Designing a nanobody against a bacterial IS200-like transposase domain

The target was a transposase IS200-like domain-containing protein from bacteria.

Target sequence: MRIQHLNHSTYQHQYHIVWGTRGRRKILQSYVLPELKKSLHNTCKKYPTLWIDTVNTDQDHVHLQMGIPPNITVADAVQKLKACSSFALQKRFKFIREIYLEKDGIWSVGYFSSTIGLNETQLRKYIQWQGKRDKPRQFKLF

Starting nanobody, numbered sequentially along the chain: QVQLQESGGGLVQPGGSLRLSCAASGTDRILEDAGWYRQAPGKERELVASIDFEDHIYYAESVEGRFTISRDNVKNTLYLQMNSLKPEDTAMYYCRDSDTESWGQGTQVTVSS

Modelled complex:
Amino acid sequence: MRIQHLNHSTYQHQYHIVWGTRGRRKILQSYVLPELKKSLHNTCKKYPTLWIDTVNTDQDHVHLQMGIPPNITVADAVQKLKACSSFALQKRFKFIREIYLEKDGIWSVGYFSSTIGLNETQLRKYIQWQGKRDKPRQFKLF
Amino acid sequence: QVQLQESGGGLVQPGGSLRLSCAASGTDRILEDAGWYRQAPGKERELVASIDFEDHIYYAESVEGRFTISRDNVKNTLYLQMNSLKPEDTAMYYCRDSDTESWGQGTQVTVSS
Repeated sequence: MRIQHLNHSTYQHQYHIVWGTRGRRKILQSYVLPELKKSLHNTCKKYPTLWIDTVNTDQDHVHLQMGIPPNITVADAVQKLKACSSFALQKRFKFIREIYLEKDGIWSVGYFSSTIGLNETQLRKYIQWQGKRDKPRQFKLF
Repeated sequence: QVQLQESGGGLVQPGGSLRLSCAASGTDRILEDAGWYRQAPGKERELVASIDFEDHIYYAESVEGRFTISRDNVKNTLYLQMNSLKPEDTAMYYCRDSDTESWGQGTQVTVSS
């Protein structure tokens, strides 16, 4: 199903989704970003009802603004995005493989999501909190 | 098979500088994907700095701004310039060729007053 048809025919929630790198390692260097963005968009090609509007990053986290249809949970969408991007970055950038030993992936467990915009304070608080705990949790604002 | 020989380690006071070298031999191919690692006593070996064939560079957060990785493709040699050294930098330093997964034998860096 094409994402544009859903956007024209039915209401679809726009999600703001944030997750961080494991251990808050600053692996998302400027030269890594093109491959990261490519891998996230390739996930949407494989699952075409997902549609990414924007990708923003800092060196240790990703912020997506994207549409997710109501028959797919945010958790399922995030899992697909994380798996694809972790594989692509470790394949392309040997230093990333060597930092993370490939076995556990490059992303922290869990994510932050909201159906309204995020501010920088919420983002910073979540990333700091996740970095201090070993068990980040999925949670949704609203 | 590539052989890697590190040199340039030694004893230095805090705030001092050292330049490590890693000479590659046994191949006519240049080091394309290579890095410096270190291992302190009782700790696991950690990546300090890396450089790839496109000159993309990564530094561990603990050394960023103080250490500089570079290479000389004519001499087939990898360098690590270490400035503002701290006691926490004390470790055995190893050169690695990521393409062949080869290691050098290491060079000791000791930072103490």

All the structures and binding effects described here were computed, and none was measured.

Step 1. We begin with S50Y, in the binder's CDR2, which in the model appeared to enhance binding greatly. Ser50 had only grazed the target's Phe95, whereas Tyr50 lay against both Phe95 and Lys94, neighbors on a target helix. The binder's Arg96 also settled against the target's Glu98. The ring probably filled space that serine had left empty. This design became the reference, the best so far, on which the next replacement was made and judged.

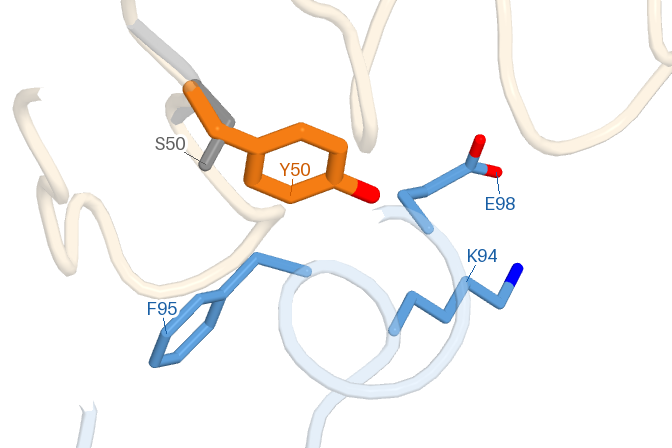
S50Y is shown beside the target's Lys94, Phe95 and Glu98, with the old side chain gray, the new one orange and target residues blue. Only one of the repeated predictions is pictured each time, with dashes for its possible hydrogen bonds; only those that persist from model to model count as bonds in the text.

Step 2. According to the structural model, Y58I, also in CDR2, sharply decreased binding. Tyr58 had rested on the target's Phe95 and Ile99, a hydrophobic patch on that same helix. With isoleucine, the binder could not be placed reliably, so there were no new contacts to read. Isoleucine is hydrophobic too, which suggested that the reach or flat face of the ring mattered. Tyr58 stayed.

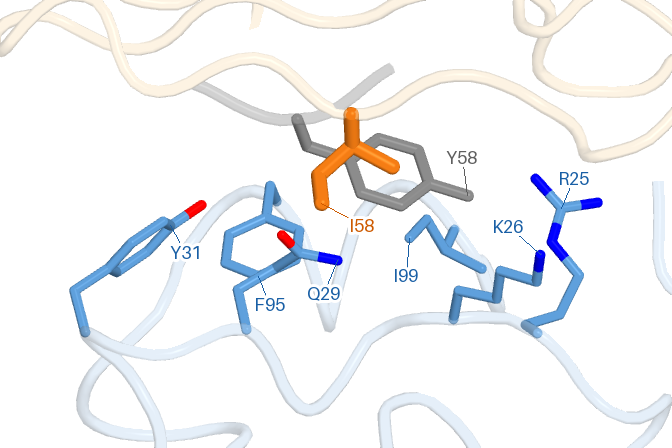
Y58I is shown with target residues including Gln29, Phe95 and Ile99.

Step 3. With Y58V swapped in, the nanobody ended up a much weaker predicted binder than the reference. Again the model found no dependable arrangement of the two chains. Valine is branched like isoleucine and shorter still, so it presumably could not cover the target's Phe95 and Ile99 as tyrosine had. The replacement was dropped.

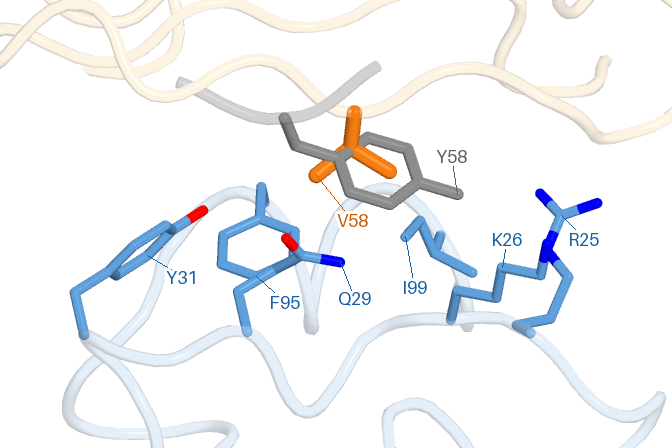
Y58V is shown with target residues including Tyr31, Phe95 and Ile99.

Step 4. What was modeled here was D33N, in CDR1, and it appeared to enhance binding. Asp33 had leaned on the target's Lys94 and formed a salt bridge with it. Asn33, similar in size but neutral, kept the contact without the bridge, while the binder's Tyr58 picked up the target's Gln29. Why giving up a salt bridge should help was not clear from the contacts, though the binder's Asp99 also paired with Lys94 and may have made a second acid unnecessary. This design became the reference.

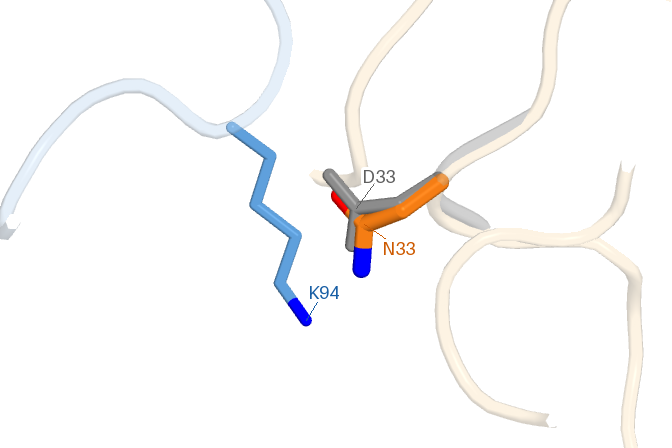
D33N is shown next to the target's Lys94.

Step 5. The structural model indicated that N33Y decreased binding by a wide margin. Where Asn33 had touched the target's Lys94, Tyr33 met the target's Tyr47 and Lys80 instead. The binder had shifted on the target, and its Tyr58 had let go of Gln29. A likely reading is that the large ring did not fit the original arrangement. Asn33 was kept.

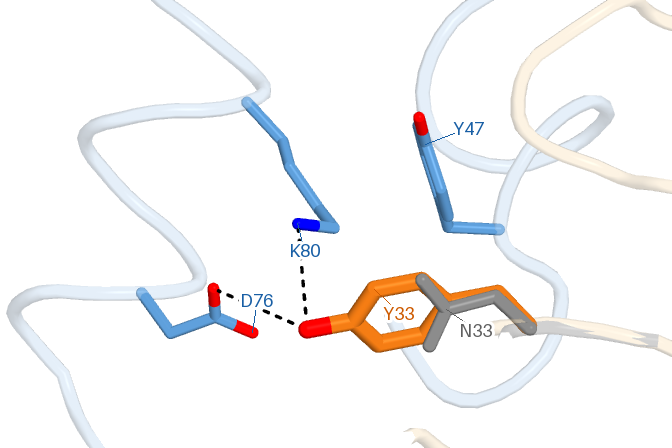
N33Y is shown with the target's Tyr47, Asp76 and Lys80.

Step 6. Putting serine back with Y50S gave what was predicted to be a far weaker binder. In the reference, Tyr50 lay across the target's Lys94, Phe95 and Glu98, and without it the model could not settle on a binding position. Serine is presumably too short to span that stretch of helix, as step 1 had also suggested. The tyrosine stayed.

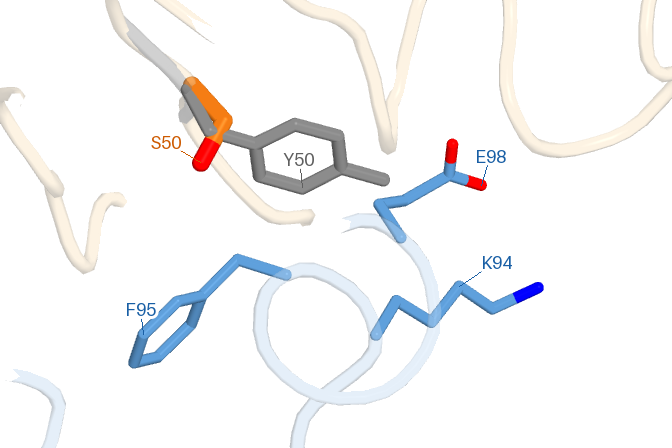
Y50S is shown against the target's Lys94, Phe95 and Glu98.

Step 7. Next came E54M, in CDR2, which in the model appeared to impair binding severely. Glu54 had formed a salt bridge with the target's Arg92, and the methionine variant yielded no trustworthy complex. Methionine is long and flexible like glutamate but offers an arginine no opposite charge, so the missing ion pair was the likely cause. Glu54 was retained.

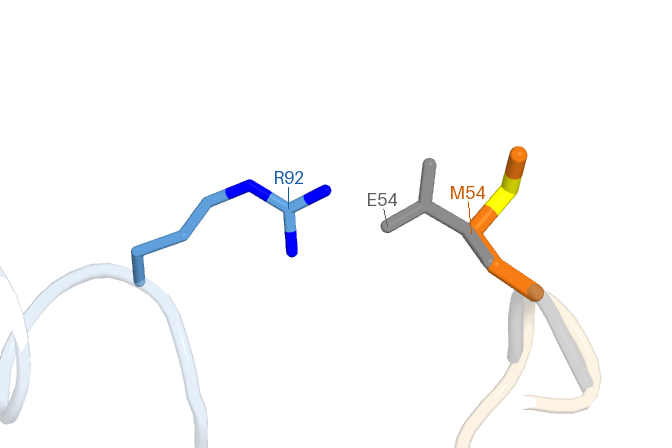
E54M is shown near the target's Arg92.

Step 8. According to the model, R96K, in CDR3, decreased binding. Arg96 had both pressed against the target's Glu98 and formed a salt bridge with it, and Lys96 kept only the bridge. The binder's Glu101 now sat close to Glu98, acid beside acid. Farther off, the binder's Tyr58 lost the target's Gln29, and its Glu61 lost a salt bridge to the target's Lys26. Charge alone seemed insufficient, perhaps because arginine's broad, flat tip helped seat the binder. Arg96 stayed.

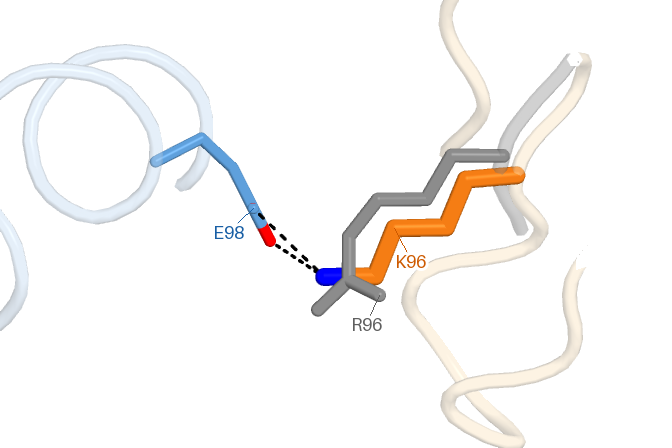
R96K is shown with the target's Glu98.

Step 9. Swapping in D99V, also in CDR3, left a much weaker binder by prediction. Asp99 had supplied the reference's remaining salt bridge to the target's Lys94, and with valine the binder's placement became uncertain. Compare step 4, where removing another acid from that lysine had been favorable. Here the last charged partner was removed and a hydrophobic group put in its place, and either could have contributed. The reference was unchanged.

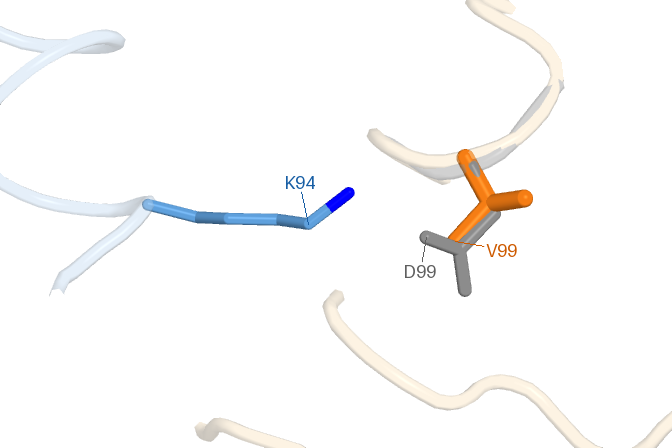
D99V is shown beside the target's Lys94.

Step 10. The replacement modeled here was Y58P, and it appeared to impair binding greatly. Tyr58 by now touched the target's Gln29 as well as Phe95 and Ile99, but the proline variant had no credible docked position. Proline lacks the aromatic surface and also constrains the backbone. That may have mattered, since the neighboring binder residue, Ile57, made a backbone hydrogen bond to the target's Tyr31. Tyr58 was kept.

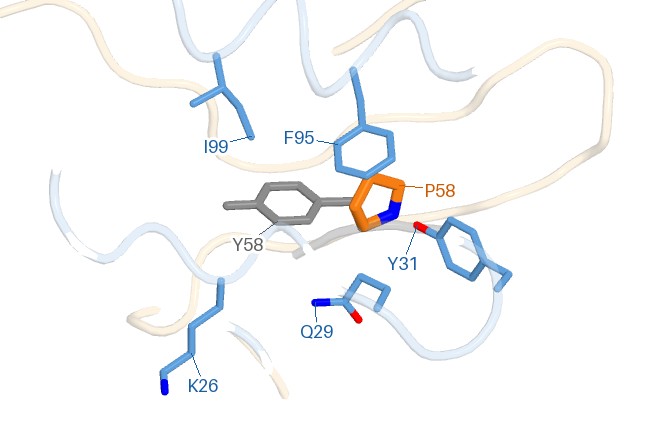
Y58P is shown with target residues including Gln29, Tyr31, Phe95 and Ile99.

Step 11. In the structural model, N33L decreased binding markedly. Asn33 had rested against the target's Lys94, whereas with leucine no reliable complex emerged. Leucine is only modestly larger than asparagine but has no polar group. Taken with the aspartate and tyrosine results, this suggested that the spot beside the lysine suited a side chain that was both compact and polar. Asn33 remained.

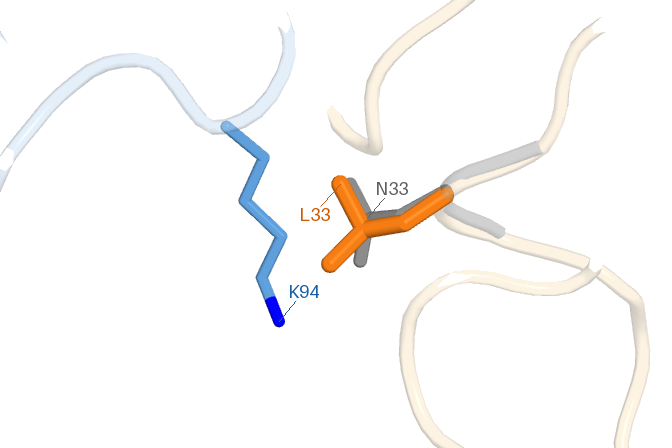
N33L is shown next to the target's Lys94.

Step 12. With Y58W swapped in, the nanobody ended up a stronger predicted binder. Trp58 kept tyrosine's contacts with the target's Gln29, Phe95 and Ile99. It also reached the target's Arg25 and made a hydrogen bond to the backbone of Lys26, both in a loop. The indole offers a wider face and an NH donor, which probably let one side chain tie the target's loop and helix together. This design became the reference.

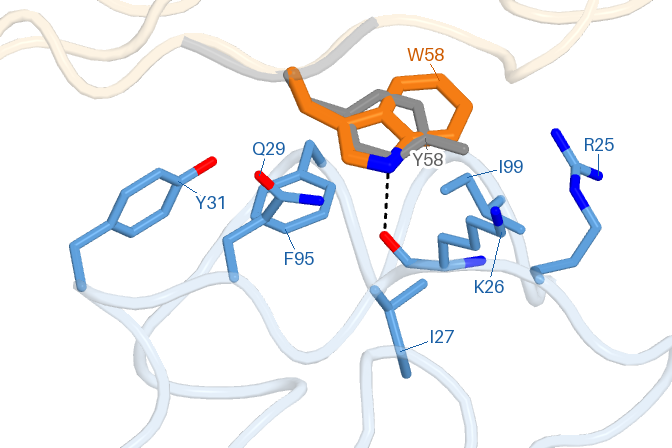
Y58W is shown with target residues including Arg25, Lys26, Gln29, Phe95 and Ile99.

Step 13. What was modeled next was S98F, in CDR3, and it appeared to impair binding heavily. The binder's Ser98 had made a hydrogen bond to the target's Glu98. Phe98 lay against that glutamate and Lys94 but had no hydroxyl to offer. Meanwhile the binder's Asn33 lost its contact with Lys94, and its Tyr50 lost Glu98. The ring seemed to gain its contacts by crowding out those of other residues. Ser98 stayed.

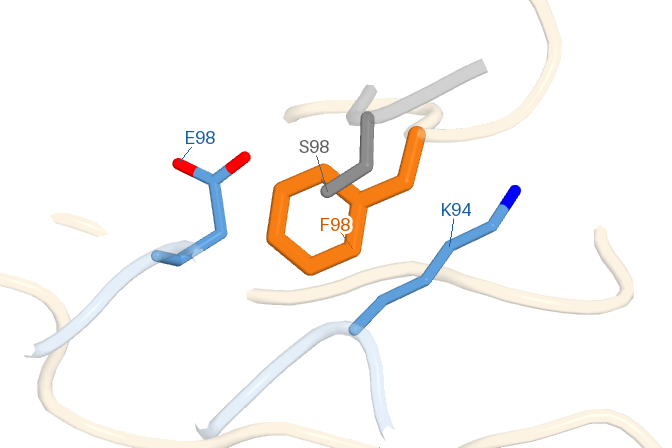
S98F is shown with the target's Lys94 and Glu98.

Step 14. According to the model, Y50S, now made alongside Trp58, greatly decreased binding. This time the complex could be read: Ser50 only brushed the target's Phe95, where Tyr50 had covered Lys94, Phe95 and Glu98. Tryptophan at position 58 apparently could not make up for that lost surface, so the two rings seemed to do separate jobs. Tyr50 was retained.

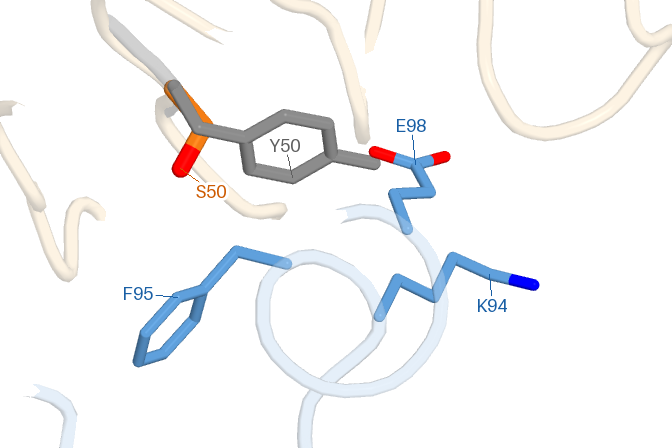
Y50S, in the Trp58 design, is shown with the target's Lys94, Phe95 and Glu98.

Step 15. Swapping in Y50W gave a nanobody predicted to bind about as well as the reference. Trp50 covered the same target residues as tyrosine, Lys94, Phe95 and Glu98, while the binder's Ser98 lost its hydrogen bond to Glu98. Either aromatic ring seemed able to fill this site, but the larger one reached no new partner, unlike at position 58. The reference kept Tyr50.

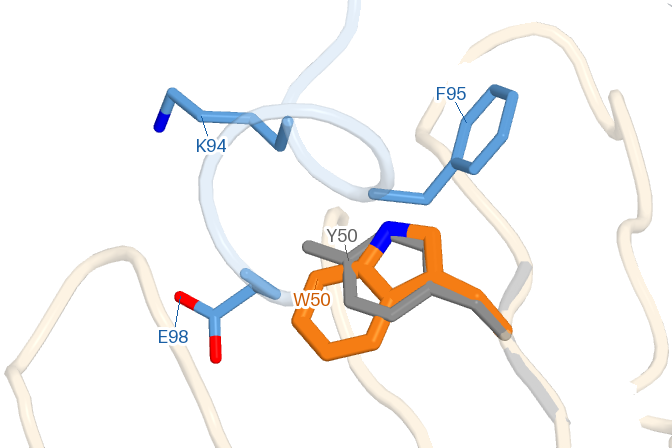
Y50W is shown against the target's Lys94, Phe95 and Glu98.

Step 16. The replacement modeled in this case was E101K, in CDR3, and it appeared to leave binding essentially unaffected. Neither Glu101 nor Lys101 made a persistent contact with the target, which probably explains why even a charge reversal mattered so little. The close approach to the target's Glu98 in step 8 had come with the Lys96 variant. Glu101 was left in place.

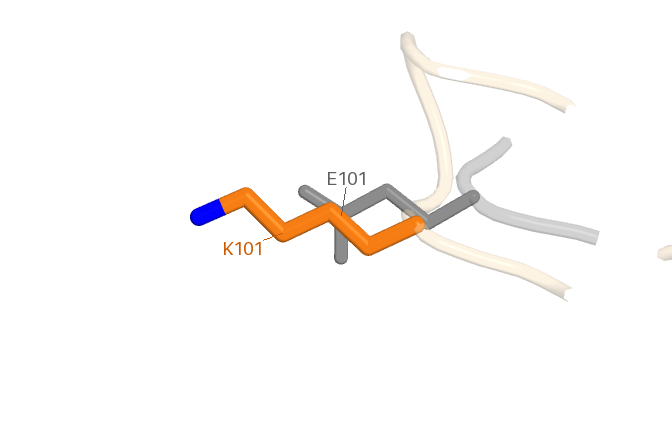
E101K is shown with no target residue near enough to be drawn.

Step 17. The structural model indicated that E54T decreased binding steeply. Glu54's salt bridge to the target's Arg92 was no longer possible, and the binder could not be positioned with any certainty. Threonine is short and polar where methionine had been long and hydrophobic, yet both fared badly. Their shared lack of negative charge was the simplest explanation. Glu54 stayed.

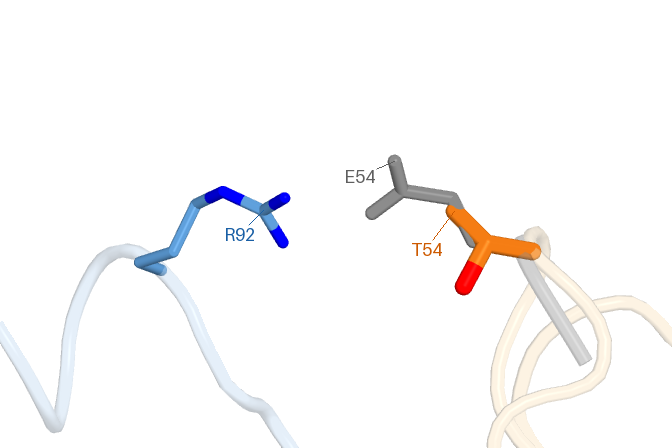
E54T is shown near the target's Arg92.

Step 18. With W58I swapped in, the nanobody ended up a far weaker binder in the prediction. Trp58 had touched the target's Arg25, Gln29, Phe95 and Ile99 and bonded to the Lys26 backbone, while isoleucine again gave no convincing complex. As with valine and proline, a compact nonaromatic side chain presumably could not span the site. Trp58 was kept.

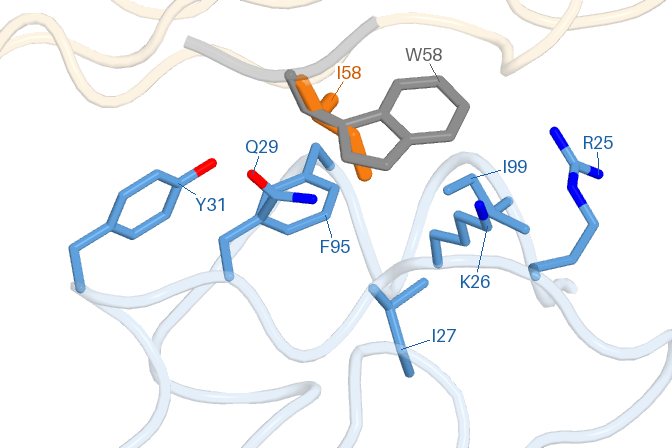
W58I is shown with target residues including Arg25, Lys26, Gln29, Phe95 and Ile99.

The best design overall was therefore the one from step 12, carrying D33N+S50Y+Y58W. It was predicted to bind far better than the starting nanobody, and its interface was modeled with confidence.

Final sequence: QVQLQESGGGLVQPGGSLRLSCAASGTDRILENAGWYRQAPGKERELVAYIDFEDHIWYAESVEGRFTISRDNVKNTLYLQMNSLKPEDTAMYYCRDSDTESWGQGTQVTVSS

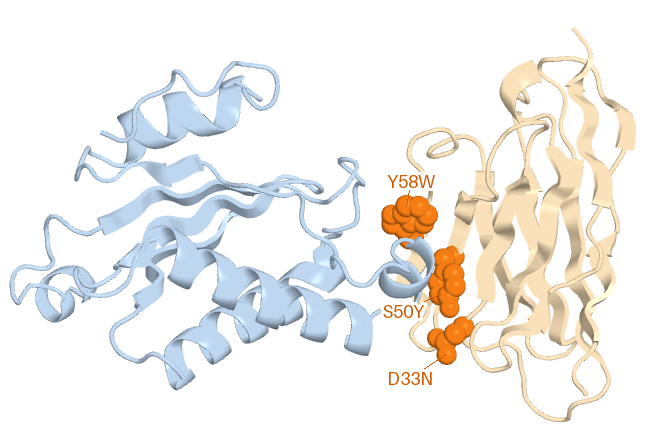
The whole final complex is shown with the target pale blue, the binder pale orange and the side chains that differ from the start as orange spheres.

So what did this target want from a binder? The predictions favored two large aromatic side chains around the target's Phe95. At binder position 50, tyrosine or tryptophan covered Lys94, Phe95 and Glu98. At position 58, tryptophan did best, reaching from Phe95 and Ile99 to the loop at Arg25 and Lys26.

Around those rings, the predictions favored well-matched polar partners: the binder's Glu54 for the target's Arg92, Asp99 for Lys94, and both Arg96 and the small Ser98 for Glu98. Position 33 did best with a compact, neutral asparagine beside Lys94, while position 101 tolerated either charge. The binder's Tyr37, Leu47, His56, Ile57 and Glu61 also touched the target, but their importance was not tested.

The predictions argued against serine at 50, compact nonaromatic residues at 58, leucine or tyrosine at 33 and a bulky ring at 98. They also disfavored removing the acid at 54 or 99, and even exchanging arginine for lysine at 96.